User: How does an antibody grip a surface where acidic side chains and lysines surround exposed leucine and tyrosine? My target is a bacterial DUF3387 domain-containing protein, and my binder is an Fv.

Target: MAKEMLDLADKENEMGLTNEEMAFYDALTKPQVVKDLYTNDQLIGITKELTEQLRKSRTIDWEKTESARAGMRRMIKRVLKKYDYPPEGDEEAMTTVIQQCEMWTDNI

Starting Fv: VH: EVQLVESGGGLVQPGGSLRLSCAASGFTFSVHSMVWVRQAPGKGLEWVAFIESYLLNTYYADTMKGRFTISRDNSKNTLYLQMNSLRAEDTAVYYCTRLSPGRFHLDVWGQGTLVTVSS VL: DIQMTQSPSSLSASVGDRVTITCSASSSVKLIYWYQQKPGKSPKPWIYRTSKLYSGVPSRFSGSGSGTDFTLTISSLQPEDFATYYCQHGGQNPGTFGQGTKVEIK

The two are predicted to dock like this:
Amino acid sequence: MAKEMLDLADKENEMGLTNEEMAFYDALTKPQVVKDLYTNDQLIGITKELTEQLRKSRTIDWEKTESARAGMRRMIKRVLKKYDYPPEGDEEAMTTVIQQCEMWTDNI
Amino acid sequence: EVQLVESGGGLVQPGGSLRLSCAASGFTFSVHSMVWVRQAPGKGLEWVAFIESYLLNTYYADTMKGRFTISRDNSKNTLYLQMNSLRAEDTAVYYCTRLSPGRFHLDVWGQGTLVTVSS
Amino acid sequence: DIQMTQSPSSLSASVGDRVTITCSASSSVKLIYWYQQKPGKSPKPWIYRTSKLYSGVPSRFSGSGSGTDFTLTISSLQPEDFATYYCQHGGQNPGTFGQGTKVEIK
Repeated sequence: MAKEMLDLADKENEMGLTNEEMAFYDALTKPQVVKDLYTNDQLIGITKELTEQLRKSRTIDWEKTESARAGMRRMIKRVLKKYDYPPEGDEEAMTTVIQQCEMWTDNI
Repeated sequence: EVQLVESGGGLVQPGGSLRLSCAASGFTFSVHSMVWVRQAPGKGLEWVAFIESYLLNTYYADTMKGRFTISRDNSKNTLYLQMNSLRAEDTAVYYCTRLSPGRFHLDVWGQGTLVTVSS
Repeated sequence: DIQMTQSPSSLSASVGDRVTITCSASSSVKLIYWYQQKPGKSPKPWIYRTSKLYSGVPSRFSGSGSGTDFTLTISSLQPEDFATYYCQHGGQNPGTFGQGTKVEIK
């Protein structure tokens, strides 16, 4: 039962994203304009890079301190800047993505 | 500085082949989708081929489908266009262009390379 | 595919004139982009997301429109505005370009 549920959690959808990764994708695309400004390929690329970096943080001395949270936010911003995210005029989109990443780390 | 530099253009007979190259510098090539755009003498702009940054899917304008192949080598920061079965109407300046993430326009253009197809 | 039709194909106007170029899509599009090209040079991005000026573009340029009808306007034409202007729609793939509008100064 628990192993079967974990195996389902790793299953990728038709975009190549796991359920875990879809949560980040949904956060990125929450502003309606994002799908007009980015190709789906770019959005998948951002999602995969974010989740890869967050998983690396989890395996190296992870802890839920303010110092660790600040480091995570800097990493998230650095990844998003590579893709020119958020779109000009949508600064709240950055906050949404950061909140989703923090929710993910808080629940592990 | 951000640059795209095309090479490989020249004079070729109908039915011949050419391979165009585009060297990219000053930006993270692997996160940008790339586009070849051409312009025949005295004519407008026409996109030719498009390659995605992550999934690497390729797309072609209907008139080039089957004759041209777009590819990229991210380890060399280079974009390619293999052109086969060339025709006189393929005579154009070929531009290497970068798709802007977050603005969805072609934000960086090379200076172009001329392909002339004539007997 | 969505066809983009620009009007006029060419125009001639005096320095200081207000110039308007239109771009019509064969079906509704959300956003369009404008490029400026001078003879012998590569196109330059000019206006993005229908109405936003690319860095370095003079404020006398503006873009507007929605649905199928879009415009580029030069409020007071200057000698350096001699160029051909192209519109393009975009989405998940590069869209087609308009045929271009050549602007000449008398």

Model: It has to cover the greasy groups while compensating any charges it strips of water. All structures and binding changes here come from a model's predictions, not from measurement. Numbering is sequential along each chain; binder residues carry VH or VL, and unprefixed residues are the target's. Each variant is built on, and compared with, the best design so far: the baseline.

User: How would you describe the impact of VH Y54->L/VH P101->M/VL K30->R on binding?

Model: Strongly negative, the model predicts. In the baseline, VH Y54 lies against I44, G45 and K48, VH P101 meets Y83, and VL K30 forms a salt bridge with D36. The variant cannot be placed reliably, so its contacts offer no explanation.

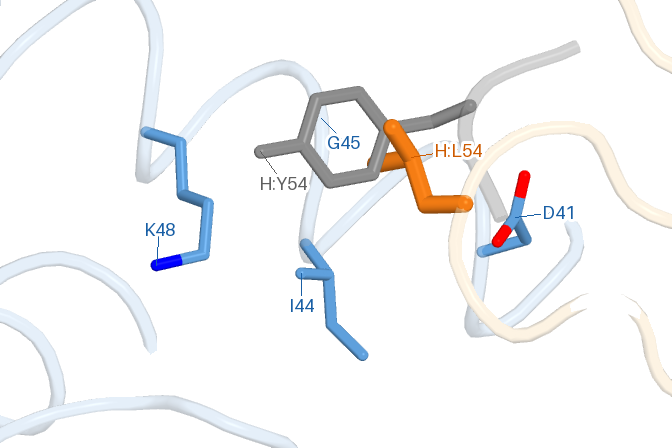
VH Y54->L near D41, I44, G45 and K48, with the old side chain gray, the new one orange and target residues blue. Here and below, any dashes link polar atoms that lie close in one sampled model; the text counts only contacts that most of the models share.

User: Is VH R103->T/VH F104->W/VL R49->V expected to increase affinity?

Model: No; a decrease is expected. VH T103 loses the salt bridge to D84, VH W104 keeps T39 but leaves L37, and VL V49 gives up a hydrogen bond to the E88 backbone. A new salt bridge from VL K52 to E88 apparently cannot compensate.

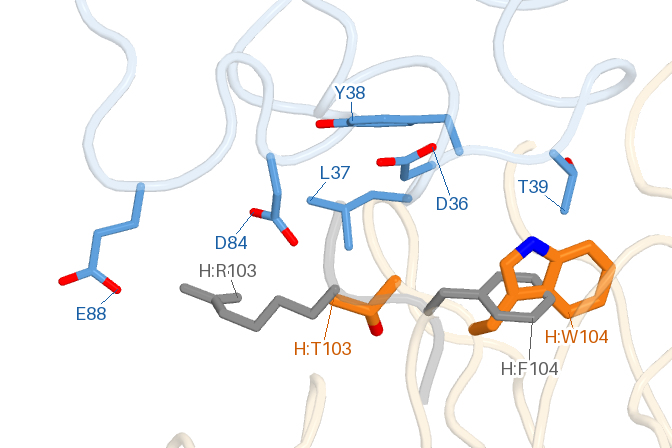
VH F104->W/VH R103->T beside L37, T39, D84 and E88.

User: Label VH S53->E/VH Y54->F as gain, loss or neutral for binding.

Model: A large predicted loss. Both original residues hydrogen-bond to D41 through their backbones, and the serine adds a side-chain bond. Glutamate might repel D41, but no dependable arrangement emerges to support that idea.

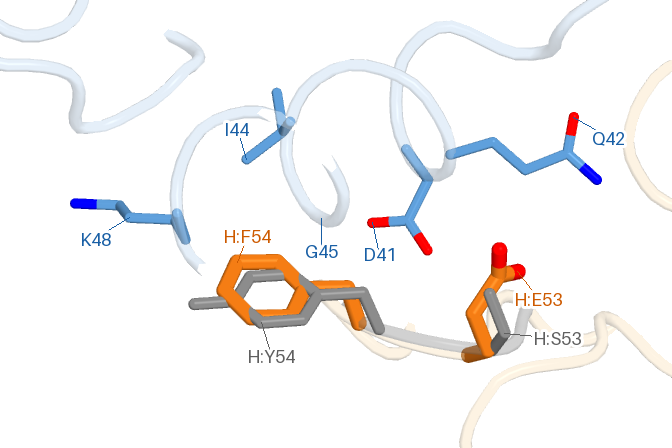
VH S53->E/VH Y54->F near D41, Q42 and I44.

User: How does VH F104->I/VL K30->S alter recognition of the target?

Model: Predicted recognition improves, making this the baseline. VH I104 covers L37 and T39 as phenylalanine did, while VL S30 gives up the D36 salt bridge, which therefore seems dispensable. VH T28 now reaches K82, VH P101 meets Y38, and VH R103 forms a backbone-to-backbone hydrogen bond with L37. Smaller side chains may let the loops settle closer.

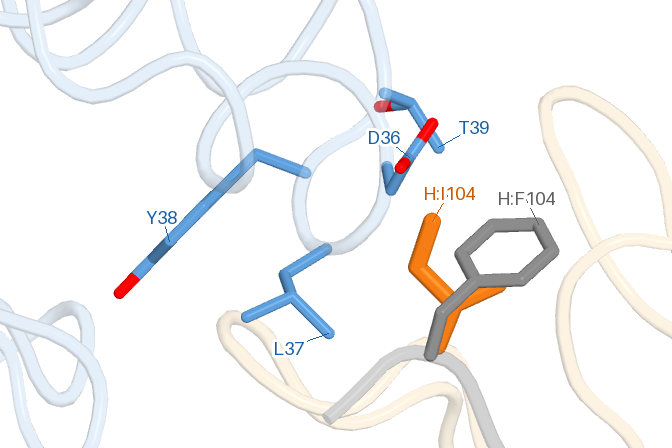
VH F104->I beside L37, Y38 and T39.

User: Is VH S53->A/VH P101->L/VL L31->P worse at binding than the baseline?

Model: No, it is predicted to be better, and all three substitutions carry forward. VH A53 retains only the backbone bond to D41. VH L101 trades Y38 for K82, keeps Y83 and hydrogen-bonds to Q42 through its backbone, plausibly using the amide hydrogen that proline lacks. VL P31, like the leucine before it, only grazes the target. The binder shifts, bringing VH L55 onto M15 and I44, while VH T28 and VH V31 lose their packing.

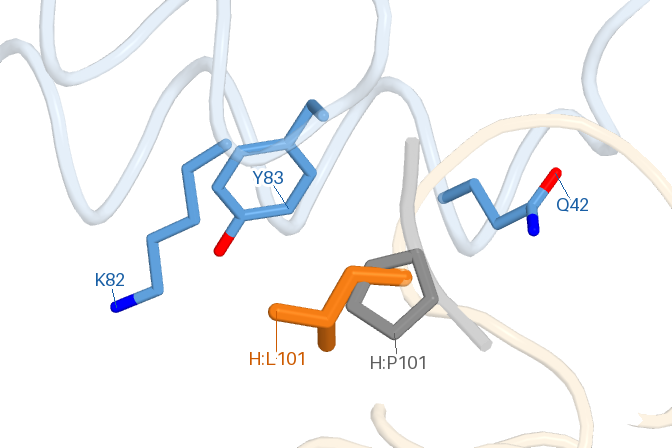
VH P101->L near Q42, K82 and Y83, with the old binder overlaid on the new pose.

User: True or false: VH G102->V/VH I104->N binds less tightly than the baseline.

Model: True, far less tightly in the prediction. VH V102 presses against L37, Y38 and D84, whereas glycine made little contact. VH N104 replaces packing across L37, Y38 and T39 with a hydrogen bond to the L37 backbone. The binder moves, separating VH L55 from M15 and VH L101 from K82. Added bulk, lost hydrophobic cover or both could be responsible.

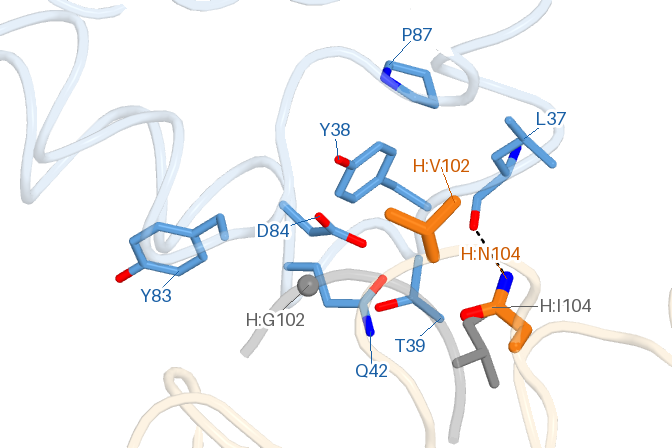
VH G102->V/VH I104->N beside L37, Y38, T39 and D84.

User: What impact does VH E52->H/VH A53->R/VH I104->F have on binding?

Model: A strongly negative one is predicted. The binder docks differently: VH H52 and VH R53 abandon D41, with the arginine bonding to the K81 and K82 backbones instead. VH F104 keeps L37 and Y38 but exchanges T39 for D84 and P87. Introducing arginine beside an acid does not guarantee that they pair.

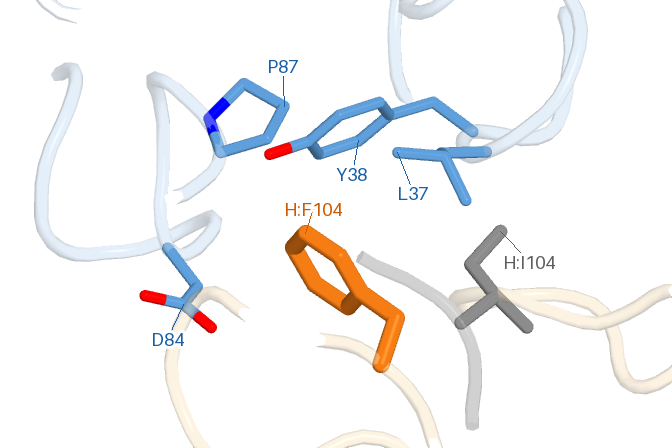
VH I104->F near L37, Y38, D84 and P87, with the old binder overlaid on the new pose.

User: Should VH S100->Q/VH L101->I/VL S30->A increase affinity?

Model: No; a large decrease is expected. Both VH positions lose their backbone bonds to Q42, and VH I101 keeps Y83 but misses K82. VL A30 loses a faint touch on L37, and VH R103 lets go of L37 and P86. Isoleucine branches nearer the backbone than leucine, which, alongside the longer glutamine, may distort the loop.

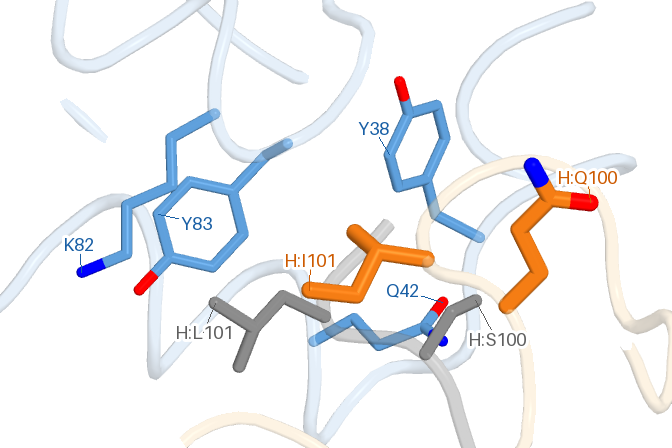
VH S100->Q/VH L101->I beside Y38, Q42, K82 and Y83.

User: Gain, loss or neutral for VH Y54->D/VH L101->P?

Model: A large computed loss, with no trustworthy placement to inspect. Aspartate would replace a ring resting on D41, I44 and G45 with a like charge beside D41. Proline could forfeit the Q42 bond, although earlier baselines accommodate it.

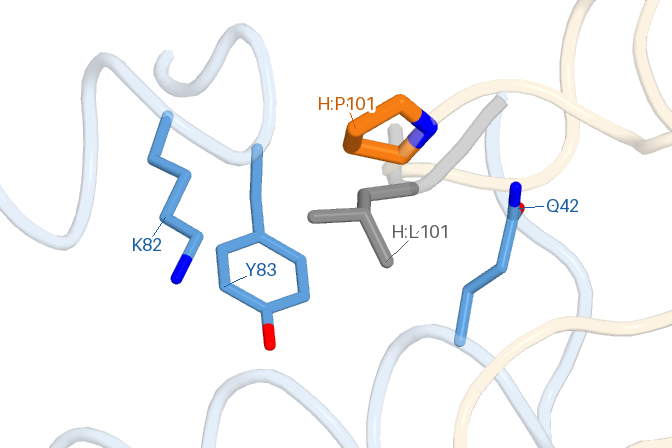
VH L101->P near Q42, K82 and Y83, with the variant overlaid on the earlier pose.

User: How does VH Y54->K/VL R49->N change recognition?

Model: Modelled recognition worsens sharply. VH K54 holds D41 but no longer covers I44 and G45. VL R49 forms salt bridges with D84 and E88 in this baseline, whereas asparagine manages only a hydrogen bond to D84. Lost ring packing and lost charge pairing may both contribute.

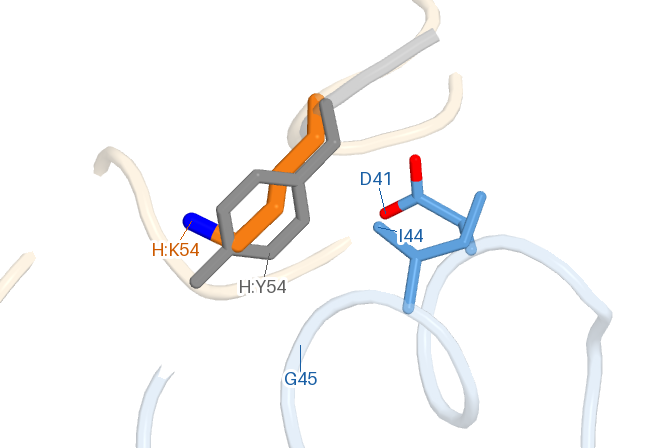
VH Y54->K beside D41, I44 and G45.

User: Is VH A53->H/VH I104->M a worse binder than the baseline?

Model: Yes, it is predicted to be worse. VH M104 keeps isoleucine's partners, and VH H53 adds packing against D41, Q42 and Y83. However, the binder shifts and VH L55 leaves M15 and I44, suggesting that making room for histidine costs contacts nearby.

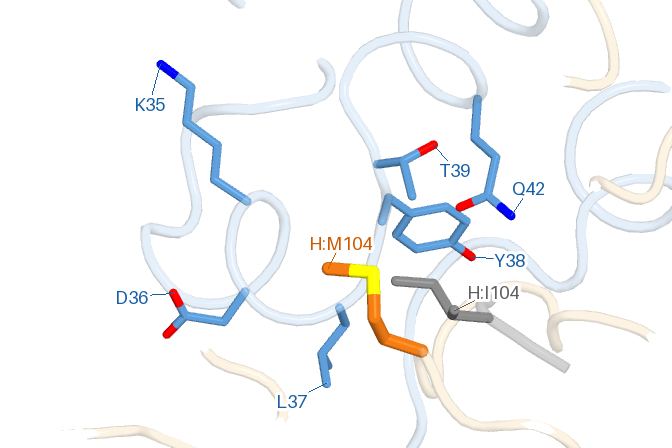
VH I104->M beside L37, Y38 and T39.

User: True or false: VH E52->A/VH L99->F weakens binding.

Model: True, and greatly, by prediction. VH A52 still touches D41 without the like charge, which ought to help, and VH F99 packs against T39, which leucine only brushed. Yet VH L101 loses K82, and VH R103 loses its Q42 bond and D84 packing. The larger ring may disturb CDR-H3, but neither substitution is tested alone.

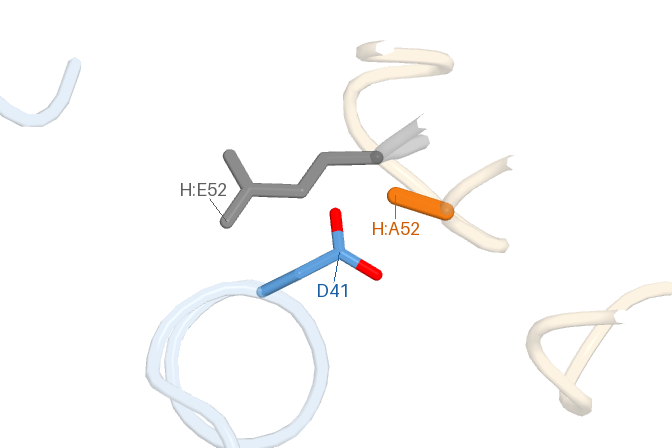
VH E52->A beside D41.

User: How would you describe the effect of VL S30->I/VL G95->I on binding?

Model: Positive, according to the prediction, so both join the baseline. VL I30 rests against L37, which serine scarcely reached, and VH L99 gains packing with Q42. Covering an exposed leucine with a hydrophobic side chain is a plausible benefit. VL position 95 makes no lasting target contact before or after, though it could act indirectly.

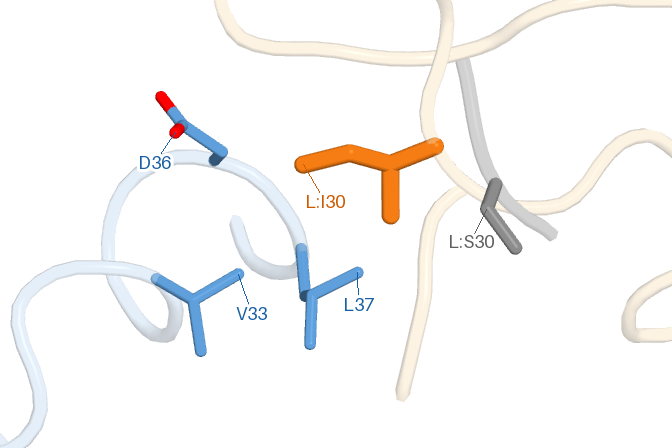
VL S30->I near V33, D36 and L37.

User: Is VL G90->A/VL Q92->R expected to raise affinity?

Model: No; little change is expected, and the baseline stays. VL A90 loses a glancing contact with D36, and VL R92 loses glutamine's hydrogen bond to the K35 backbone. These contacts seem to contribute little.

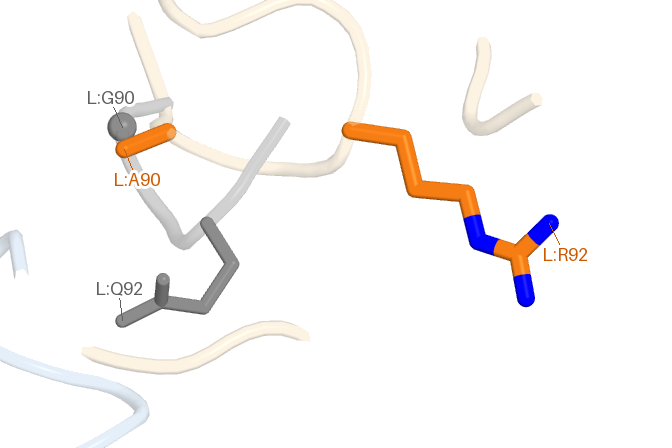
VL G90->A/VL Q92->R, with the old binder overlaid on the new pose and no target residue close enough to draw.

User: Label VH L101->F/VL Q92->D as gain, loss or neutral.

Model: A predicted loss. VH F101 touches Q42 and Y83 but loses K82 and the backbone bond to Q42. The binder shifts, parting VH L55 from M15 and breaking the bond from VH R103 to Y38. VL D92 loses the K35 bond, but so does arginine at no evident cost, so phenylalanine or the added negative charge is the likelier cause.

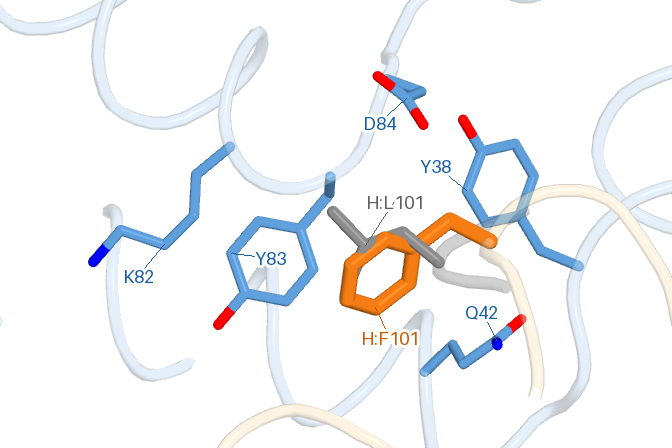
VH L101->F near Q42, K82 and Y83, with the old binder overlaid on the new pose.

User: Which design comes out best overall?

Model: The one carrying VH S53->A/VH P101->L/VH F104->I/VL K30->I/VL L31->P/VL G95->I. It is predicted to bind far better than the start, with a confidently modelled interface.

Final Fv: VH: EVQLVESGGGLVQPGGSLRLSCAASGFTFSVHSMVWVRQAPGKGLEWVAFIEAYLLNTYYADTMKGRFTISRDNSKNTLYLQMNSLRAEDTAVYYCTRLSLGRIHLDVWGQGTLVTVSS VL: DIQMTQSPSSLSASVGDRVTITCSASSSVIPIYWYQQKPGKSPKPWIYRTSKLYSGVPSRFSGSGSGTDFTLTISSLQPEDFATYYCQHGGQNPITFGQGTKVEIK

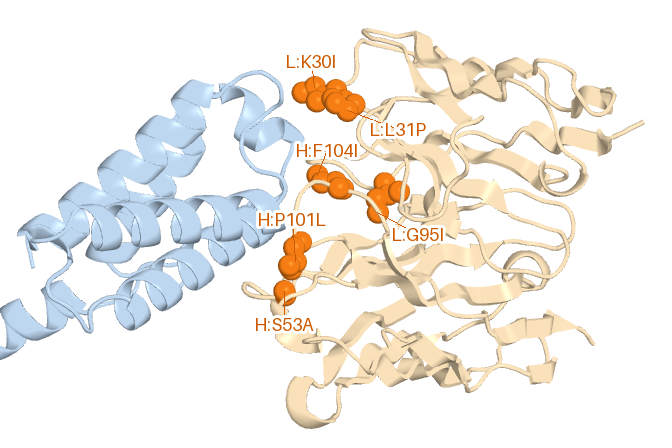
The final complex, with the target pale blue, the binder pale orange and side chains that differ from the start as orange spheres.

User: What does this target want from a binder?

Model: The predictions favor aliphatic side chains on its exposed hydrophobic groups: VH I104 across L37, Y38 and T39, VL I30 and VL P31 on L37, VH L101 against K82 and Y83, and VH L55 on M15 and I44. They also favor keeping the VH Y54 ring over I44 and G45.

D41 is held by backbone hydrogen bonds from VH positions 53 to 55, with a small residue preferred at 53, and Q42 by the backbones of VH S100, VH L101 and VH R103. The acidic loop suits arginines: VH R103 pairs with D84, and VL R49 with D84 and E88.

Because the substitutions come in groups, individual preferences remain inferences. With that caution, the predictions argue against enlarging VH positions 53, 99, 100 or 102, putting a polar residue at VH 104, or replacing VH Y54, VH L101 or either arginine.